Designing a minibinder against 2-oxo-4-hydroxy-4-carboxy-5-ureidoimidazoline decarboxylase

The target, from Terrilactibacillus: MMSIEDFNHASASECEKCLDGVFESSPWIMKQAIILRPYPSLQALFDRMVTIVRESSIENQLNLIKAHPKLGTRNRMSNESTEEQKTAGLNQLSDDEYNQFLLMNEQYMTTFGFPFILAIKGKSKQEIYEAMETRLQHNQAEEFECALKEIFTIAFFRLKDRLTDNLESKLNNI

The starting binder, a 72-residue minibinder: DLVAEALRLAADPDADLDVAFRILFRVFAGLARAGRQGEGTPAFLRYQEAFHALFRELQRRDPRRLRRELRQ

A model of the two together, with the target as the first chain:
């Protein structure tokens, strides 16, 4: 685990390795954030990355959304996505549960043109299913914003696994 | 054949809706079978294309019925 002070003084290559996978298949976010060092805190780094995404083109935002794997998929995923879904129990679905997630994913994709994204940490399979049903009722603009917000939540959880604010926080987390 | 039938129905704005809805759910069953063996396989992609095409046409023609049928 790297401190924010270490991050501010590390090589660009080391920083890229640290941030790799924080945003799914989107290295352009981390590359811009690295150029804008130093950061006073983990939160400041995160807020900068959020700003980079929000100020980017709609096409870049859509591509970021489209890079995410479907919930309950048997497709290959990043290590981060695999671990997150395993923790929620999505790696061991019954055939009926798989069919439910498959139908909801395909319905969502057809309706909105991008995958359903949810930060699933701490959620049960039933809570995830209910969130999908609720989100299917949104209009296109509402759902695009919801998808971005979920991506930011996922990115923050991933960032906290890699960086800490200071030596005191570092010692407390060991 | 099932995939070909679904694509034909999706391209026909006058297709019988009862037939089209039955074919939609048969295509979904094929998609689910293919997906359990591996998403992204040629079979999965064929069924996925057919499902999305027919789904889109049915959503255009009768969105209320589509919503009702999917709840089952």
């Amino acid at each position: 685990m790297m401190s924010i002070e270490d991050f501010n003084h590390a090589s660009a290559s080391e920083c890229e390795k640290c941030l790799d996978g924080v945003f799914e298949s989107s290295p352009w976010i981390m590359k811009q954030a690295i150029i804008l060092r130093p950061y006073p805190s983990l939160q400041a780094l995160f807020d900068r990355m959020v700003t980079i995404v929000r100020e980017s083109s709609i096409e870049n935002q859509l591509n970021l959304i489209k890079a995410h794997p479907k919930l309950g998929t048997r497709n290959r995923m990043s290590n981060e996505s695999t671990e997150e879904q395993k923790t929620a129990g999505l790696n061991q679905l019954s055939d009926d549960e798989y069919n439910q997630f498959l139908l909801m994913n395909e319905q969502y994709m057809t309706t909105f043109g991008f995958p359903f994204i949810l930060a699933i940490k701490g959620k049960s399979k039933q809570e995830i299913y209910e969130a999908m049903e609720t989100r299917l009722q949104h209009n296109q603009a509402e759902e695009f914003e919801c998808a971005l917000k979920e991506i930011f939540t996922i990115a923050f959880f991933r960032l906290k696994d890699r960086l800490t604010d200071n030596l005191e926080s570092k010692l407390n987390n060991i | 054949d099932l995939v070909a039938e679904a694509l034909r129905l999706a391209a026909d704005p006058d297709a019988d809706l009862d037939v089209a809805f039955r074919i939609l759910f048969r295509v979904f069953a094929g998609l689910a079978r293919a997906g359990r063996q591996g998403e992204g396989t040629p079979a999965f992609l064929r069924y996925q294309e057919a499902f999305h095409a027919l789904f889109r046409e049915l959503q255009r023609r009768d969105p209320r019925r589509l919503r009702r049928e999917l709840r089952q």

However plausible they seem, the structures and binding effects described here were computed, not measured.

1. The first mutant carried H52R in the binder's third helix, and its predicted affinity was far lower than that of the starting design. H52 had formed a hydrogen bond with the target's E106. With arginine there, the binder could not be placed reliably on the target. Arginine usually pairs well with glutamate, so the old contact did not explain the loss. The starting sequence remained the working design.

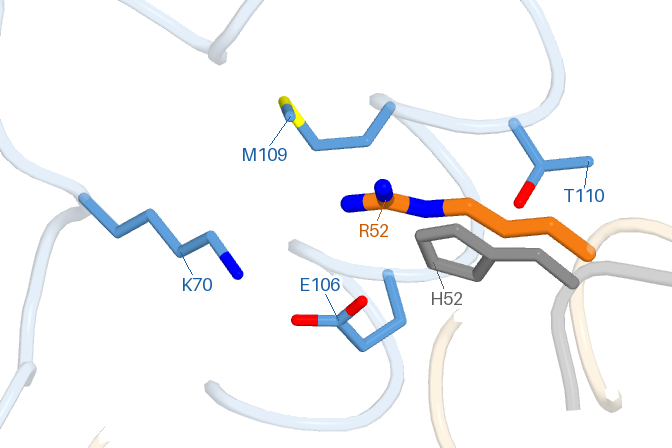
H52R in the binder, with the old side chain in gray, the new one in orange, and target residues K70, E106, M109 and T110 in blue. Here and below, any dashes link polar atoms that lie close in one sampled model; only those that persist from model to model count as bonds in the text.

2. With R36W, H52K and F55N together, computed binding went sharply down, and the mutant was dropped. The binder's R36, in helix 2, had made a salt bridge to target D95 and a hydrogen bond to N99, while its F55, in helix 3, had rested on target Q107 and T110. Tryptophan cannot form a salt bridge, asparagine offers little packing surface, and lysine changed the group facing target E106. No dependable complex emerged, and the blame could not be divided among the swaps.

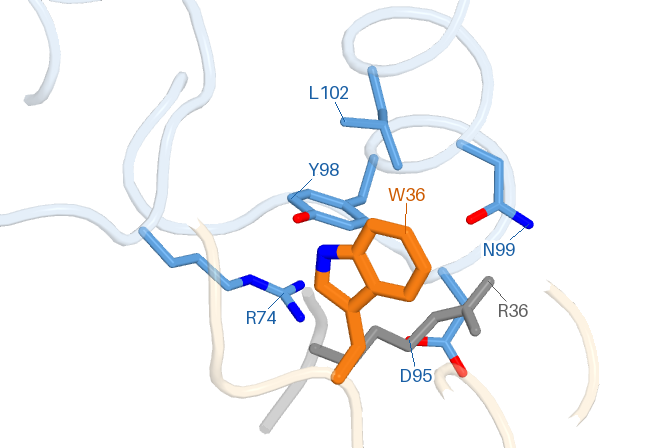
R36W beside target residues R74, D95, Y98, N99 and L102.

3. F28N, in helix 2, was predicted to improve binding. The phenylalanine had lain against the target's N99, L102 and L103. Asparagine still touched N99 and L103 and added a hydrogen bond to the N99 backbone. Nearby, the binder's F25 reached target L103, and its A32 met D95 and the backbone of R74. Some contacts were given up, including those from binder F44 to target L102 and binder Q48 to target E106. A smaller side chain may have let the helix settle more comfortably. This mutant became the working design.

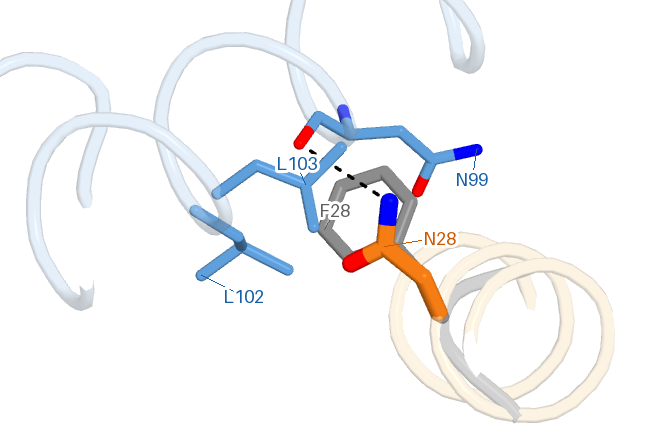
F28N beside target residues N99, L102 and L103.

4. The next mutant combined A32Q, E57L and Q59R, and it scored above the working design. The binder shifted on the target. Position 32 left target R74, D95 and Y98, and the glutamine lay against N99, taking over the backbone hydrogen bond that binder N28 had made. In helix 3, R59 reached target T111, whereas position 57 had no lasting contact before or after. The binder's G35 and R36 also regained contact with target Y98. This comparison alone could not apportion the credit, and all three swaps were carried forward.

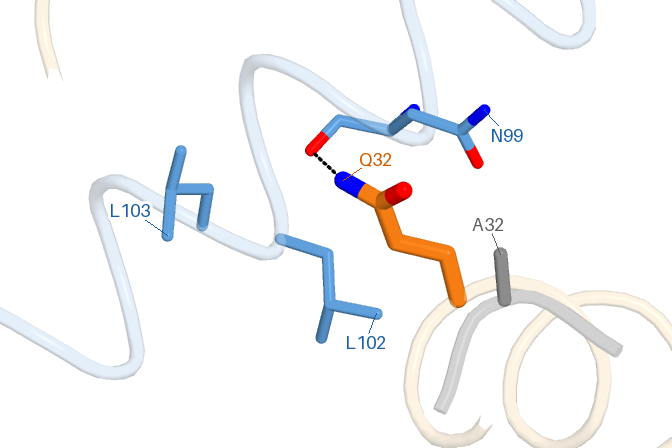
A32Q beside target residues N99, L102 and L103.

5. Predicted binding was much weaker with L31I, R36Y and E39R, which were discarded. The binder's L31 had only grazed target L102 and E106, but the other two positions were closely engaged. R36 paired with target D95, and E39, in the loop after helix 2, paired with target K70 and hydrogen-bonded to T73, Y98 and the backbone of R74. Removing both salt bridges at once plausibly explained why no convincing pose was found.

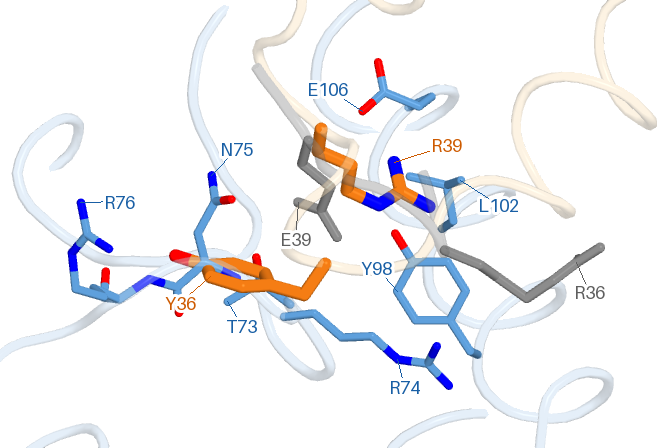
E39R and R36Y among target residues including T73, R74, N75 and Y98.

6. A mutant with N28S, G35M and F55L scored far below the working design and was not kept. The binder's N28 by now only brushed target L103, its G35 made a backbone hydrogen bond to Y98, and its F55 covered Q107 and T110. Methionine might have crowded the close approach that glycine allowed, and leucine might have covered less than the aromatic ring. The mutant's placement was too uncertain to check either idea.

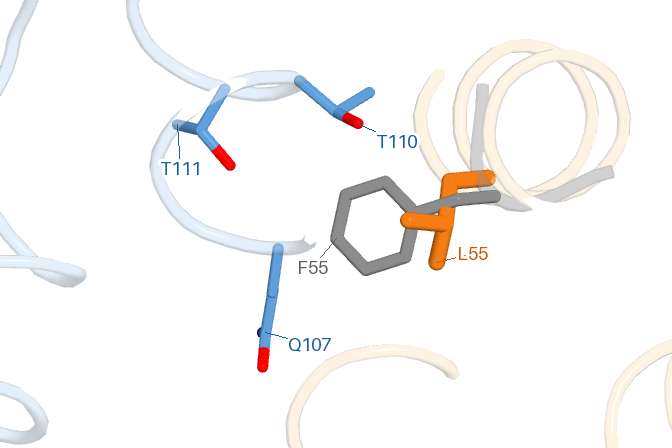
F55L beside target residues Q107, T110 and T111.

7. E39G alone was predicted to impair binding severely, so the glutamate stayed. Glycine removed the side chain that had paired with the target's K70 and hydrogen-bonded to T73 and Y98, and the model no longer settled on a complex. As a single swap, it suggested that this polar cluster anchored the binder's loop, although glycine may also have made the loop more flexible.

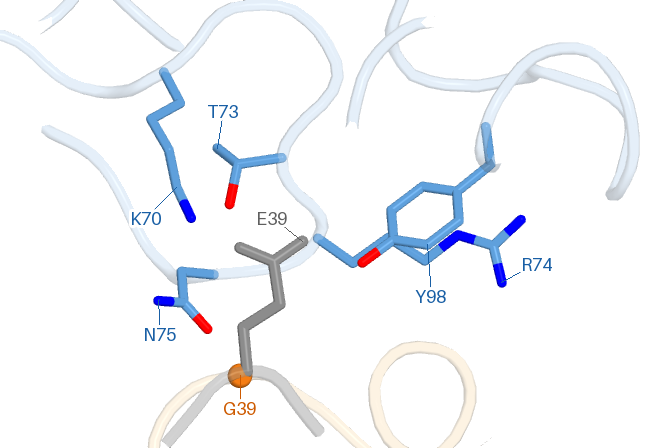
E39G beside target residues K70, T73, R74, N75 and Y98.

8. For Q32F, predicted affinity was far lower, and the working design was unchanged. Glutamine had both touched the target's N99 and hydrogen-bonded to its backbone. A phenyl ring has no polar group to make that bond, and its bulk may have been an added burden. The mutant had no trustworthy pose.

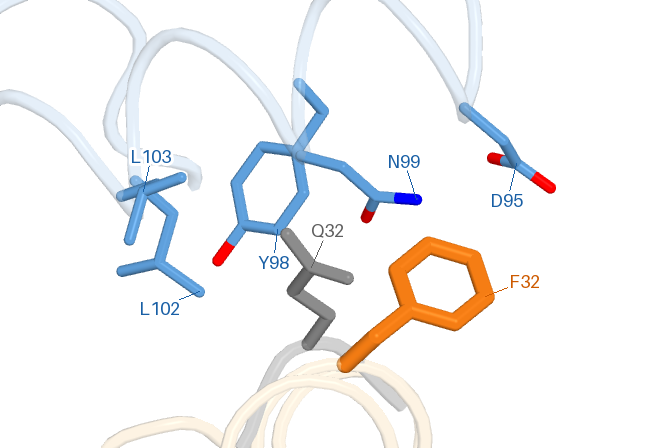
Q32F beside target residues D95, Y98, N99, L102 and L103.

9. Computed binding went steeply down with Q48D, in helix 3, and the swap was rejected. In the working design, Q48 lay against the target's E106 and hydrogen-bonded to it. Aspartate is shorter and negatively charged, so it probably replaced a hydrogen bond donor with a group that repelled the glutamate. No reliable complex was obtained.

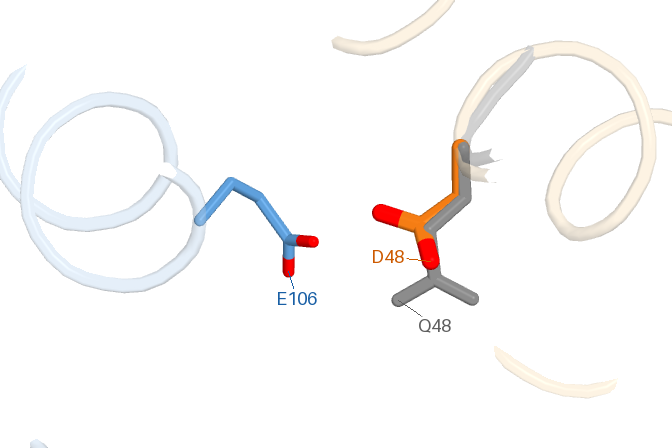
Q48D beside target residue E106.

10. E39R, this time by itself, scored far below the working design and was set aside. It put a positive charge where the binder's glutamate had faced the target's K70, close to R74, and the pose became indeterminate. Since glycine had also fared badly, losing the carboxylate was the likely common cause, with repulsion a possible further cost.

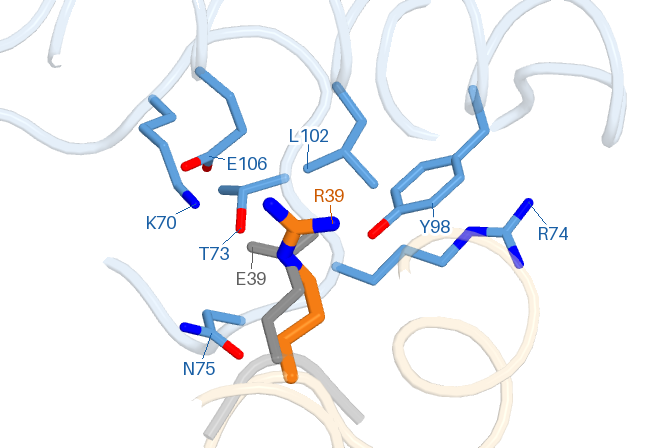
E39R among target residues including K70, T73, R74, N75 and Y98.

11. With R36S, predicted binding was much weaker, and arginine was retained. Its long side chain had lain along the target's D95 and Y98, with its tip forming the salt bridge to D95 and the hydrogen bond to N99. Serine is polar but short and uncharged, and this mutant could not be positioned with any certainty. The site appeared to need reach, positive charge or both.

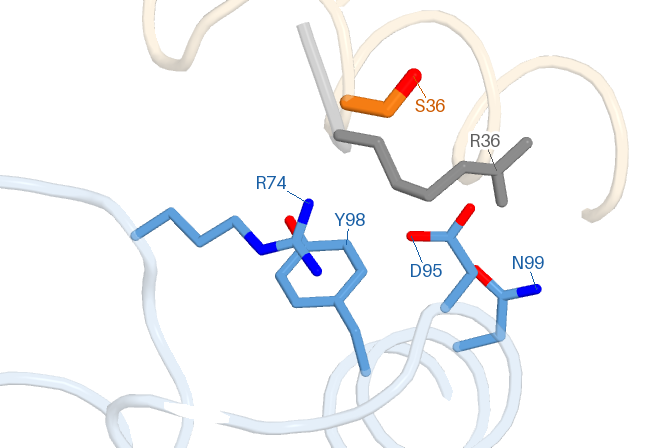
R36S beside target residues R74, D95, Y98 and N99.

12. The combination of Q32T, R36Y and R67L was predicted to impair binding greatly and was abandoned. Threonine was probably too short to copy the bond from binder Q32 to the target's N99 backbone, and tyrosine lacked the charge to pair with target D95. R67, in the binder's fourth helix, had been only at the edge of target Q137. No clear pose remained. The result agreed with the earlier losses at 32 and 36 but said little about 67.

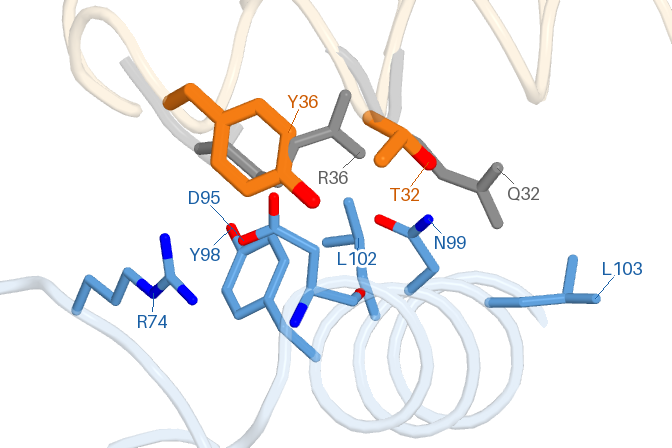
R36Y and Q32T among target residues including D95, Y98, N99 and L102.

13. E39I gave a far lower predicted affinity, leaving the working design as it was. Isoleucine could in principle have touched the target's T73, N75 and Y98, as glutamate had, but its side chain could form neither hydrogen bonds nor a salt bridge with K70. Again there was no credible complex. Tiny, positive and hydrophobic replacements had now all lost, which pointed to the acidic group itself.

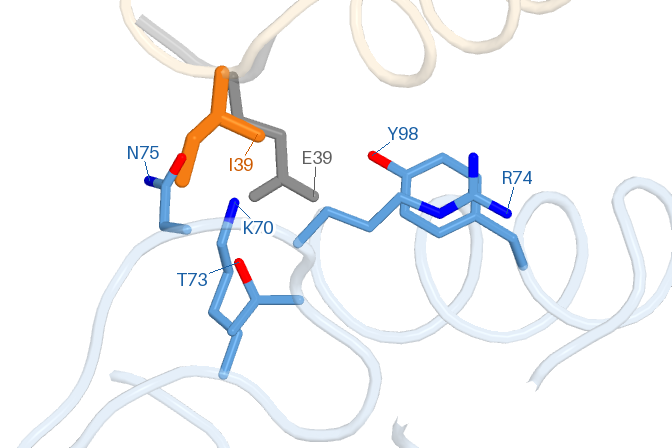
E39I beside target residues K70, T73, R74, N75 and Y98.

14. Q32A restored the original residue, and computed binding went down by a wide margin. Alanine still touched the target's N99, but the hydrogen bond to its backbone was gone. This reversal isolated one of the swaps from the fourth mutant and showed that glutamine mattered in the current design, probably through that bond. Q32 was kept.

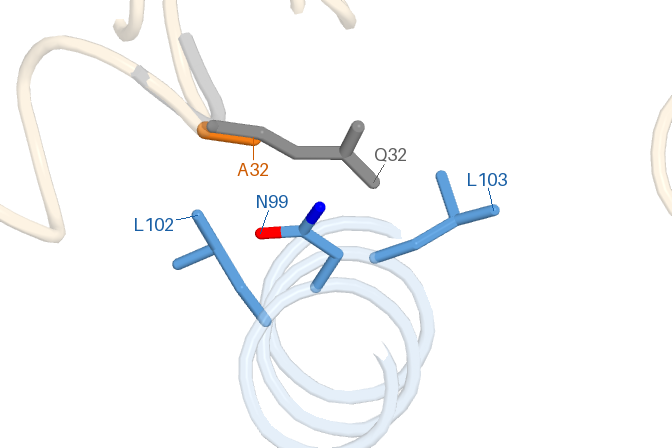
Q32A beside target residues N99, L102 and L103.

15. H52R was tried again, now on the working design, and predicted binding was stronger. Histidine had hydrogen-bonded to the target's E106 and T110. Arginine formed a salt bridge with E106 and still rested on T110, while the binder's R67 came to lie against target Q137. The same swap had been very costly in the first mutant, so the intervening changes and the shift in pose may have given arginine a usable approach to E106. The value of a swap evidently depended on its background. R52 was carried forward.

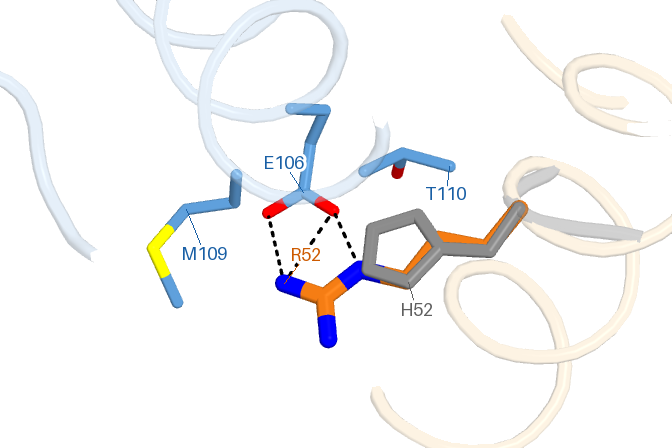
H52R beside target residues E106, M109 and T110.

16. R52M scored far below the new working design and was discarded. Methionine is long and flexible like arginine, but it has no charge to pair with the target's E106, and the complex could no longer be modelled with confidence. Both histidine and arginine had offered E106 a polar partner, which this position seemed to require.

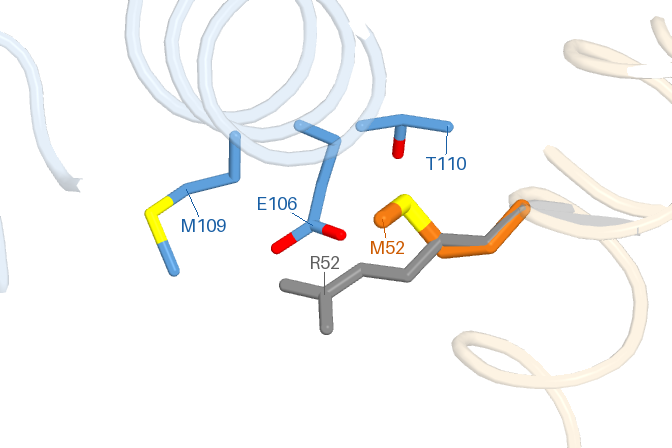
R52M beside target residues E106, M109 and T110.

17. Predicted affinity was much lower for G30N, in helix 2, so glycine stayed. G30 had made no persistent contact with the target, yet the mutant had no well-defined pose. The contacts did not explain this result, though a disturbance within the binder itself was possible.

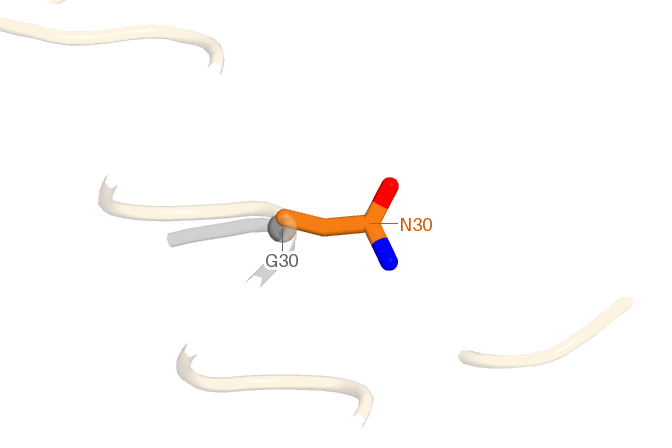
G30N in the binder, with no target residue near enough to be drawn.

18. With N28V, computed binding went up, and the swap was adopted. Asparagine had been making only slight contact with the target's L103, whereas valine packed against it. The binder's L31 also settled onto target E106, and its F51 onto Q107. A compact nonpolar side chain probably suited the leucine better than an amide that had lost its hydrogen bond, without bringing back the bulk of phenylalanine.

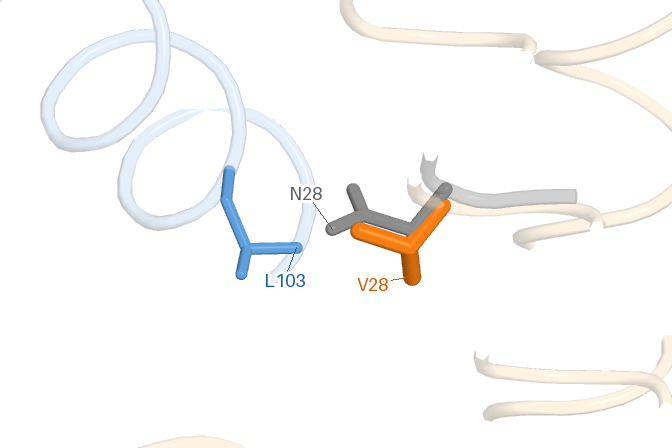
N28V beside target residue L103.

That mutant was the best design overall. It differed from the start by F28V, A32Q, H52R, E57L and Q59R, its interface was modelled with confidence, and its predicted binding was far stronger.

Its sequence: DLVAEALRLAADPDADLDVAFRILFRVVAGLQRAGRQGEGTPAFLRYQEAFRALFRLLRRRDPRRLRRELRQ

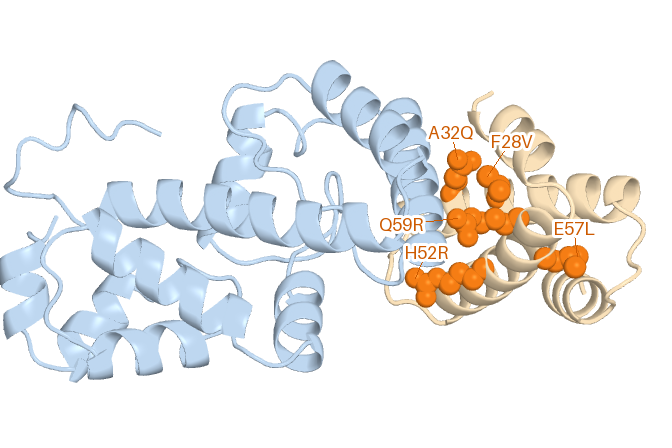
The whole final complex, with the target in pale blue, the binder in pale orange, and the side chains that differ from the start as orange spheres.

Against this target, the predictions favored well-matched polar anchors on the binder. These were glutamate at 39 for target K70, T73 and Y98, arginine at 36 for target D95 and N99, and glutamine at 32 for the N99 backbone. Target E106 was best served by glutamine at binder position 48 and arginine at 52, the latter only once other swaps were in place.

Among these anchors, the predictions favored a compact hydrophobic residue at binder position 28, against target L103. The binder's F44, F51 and F55 covered the target surface from L102 to T110, and its R59 and R67 reached T111 and Q137, though none of these was changed alone. The changes to avoid, by the same predictions, were removing the charge at binder positions 36, 39 or 52, putting a nonpolar residue at 32, pointing an acid from 48 at target E106, and replacing G30 with asparagine.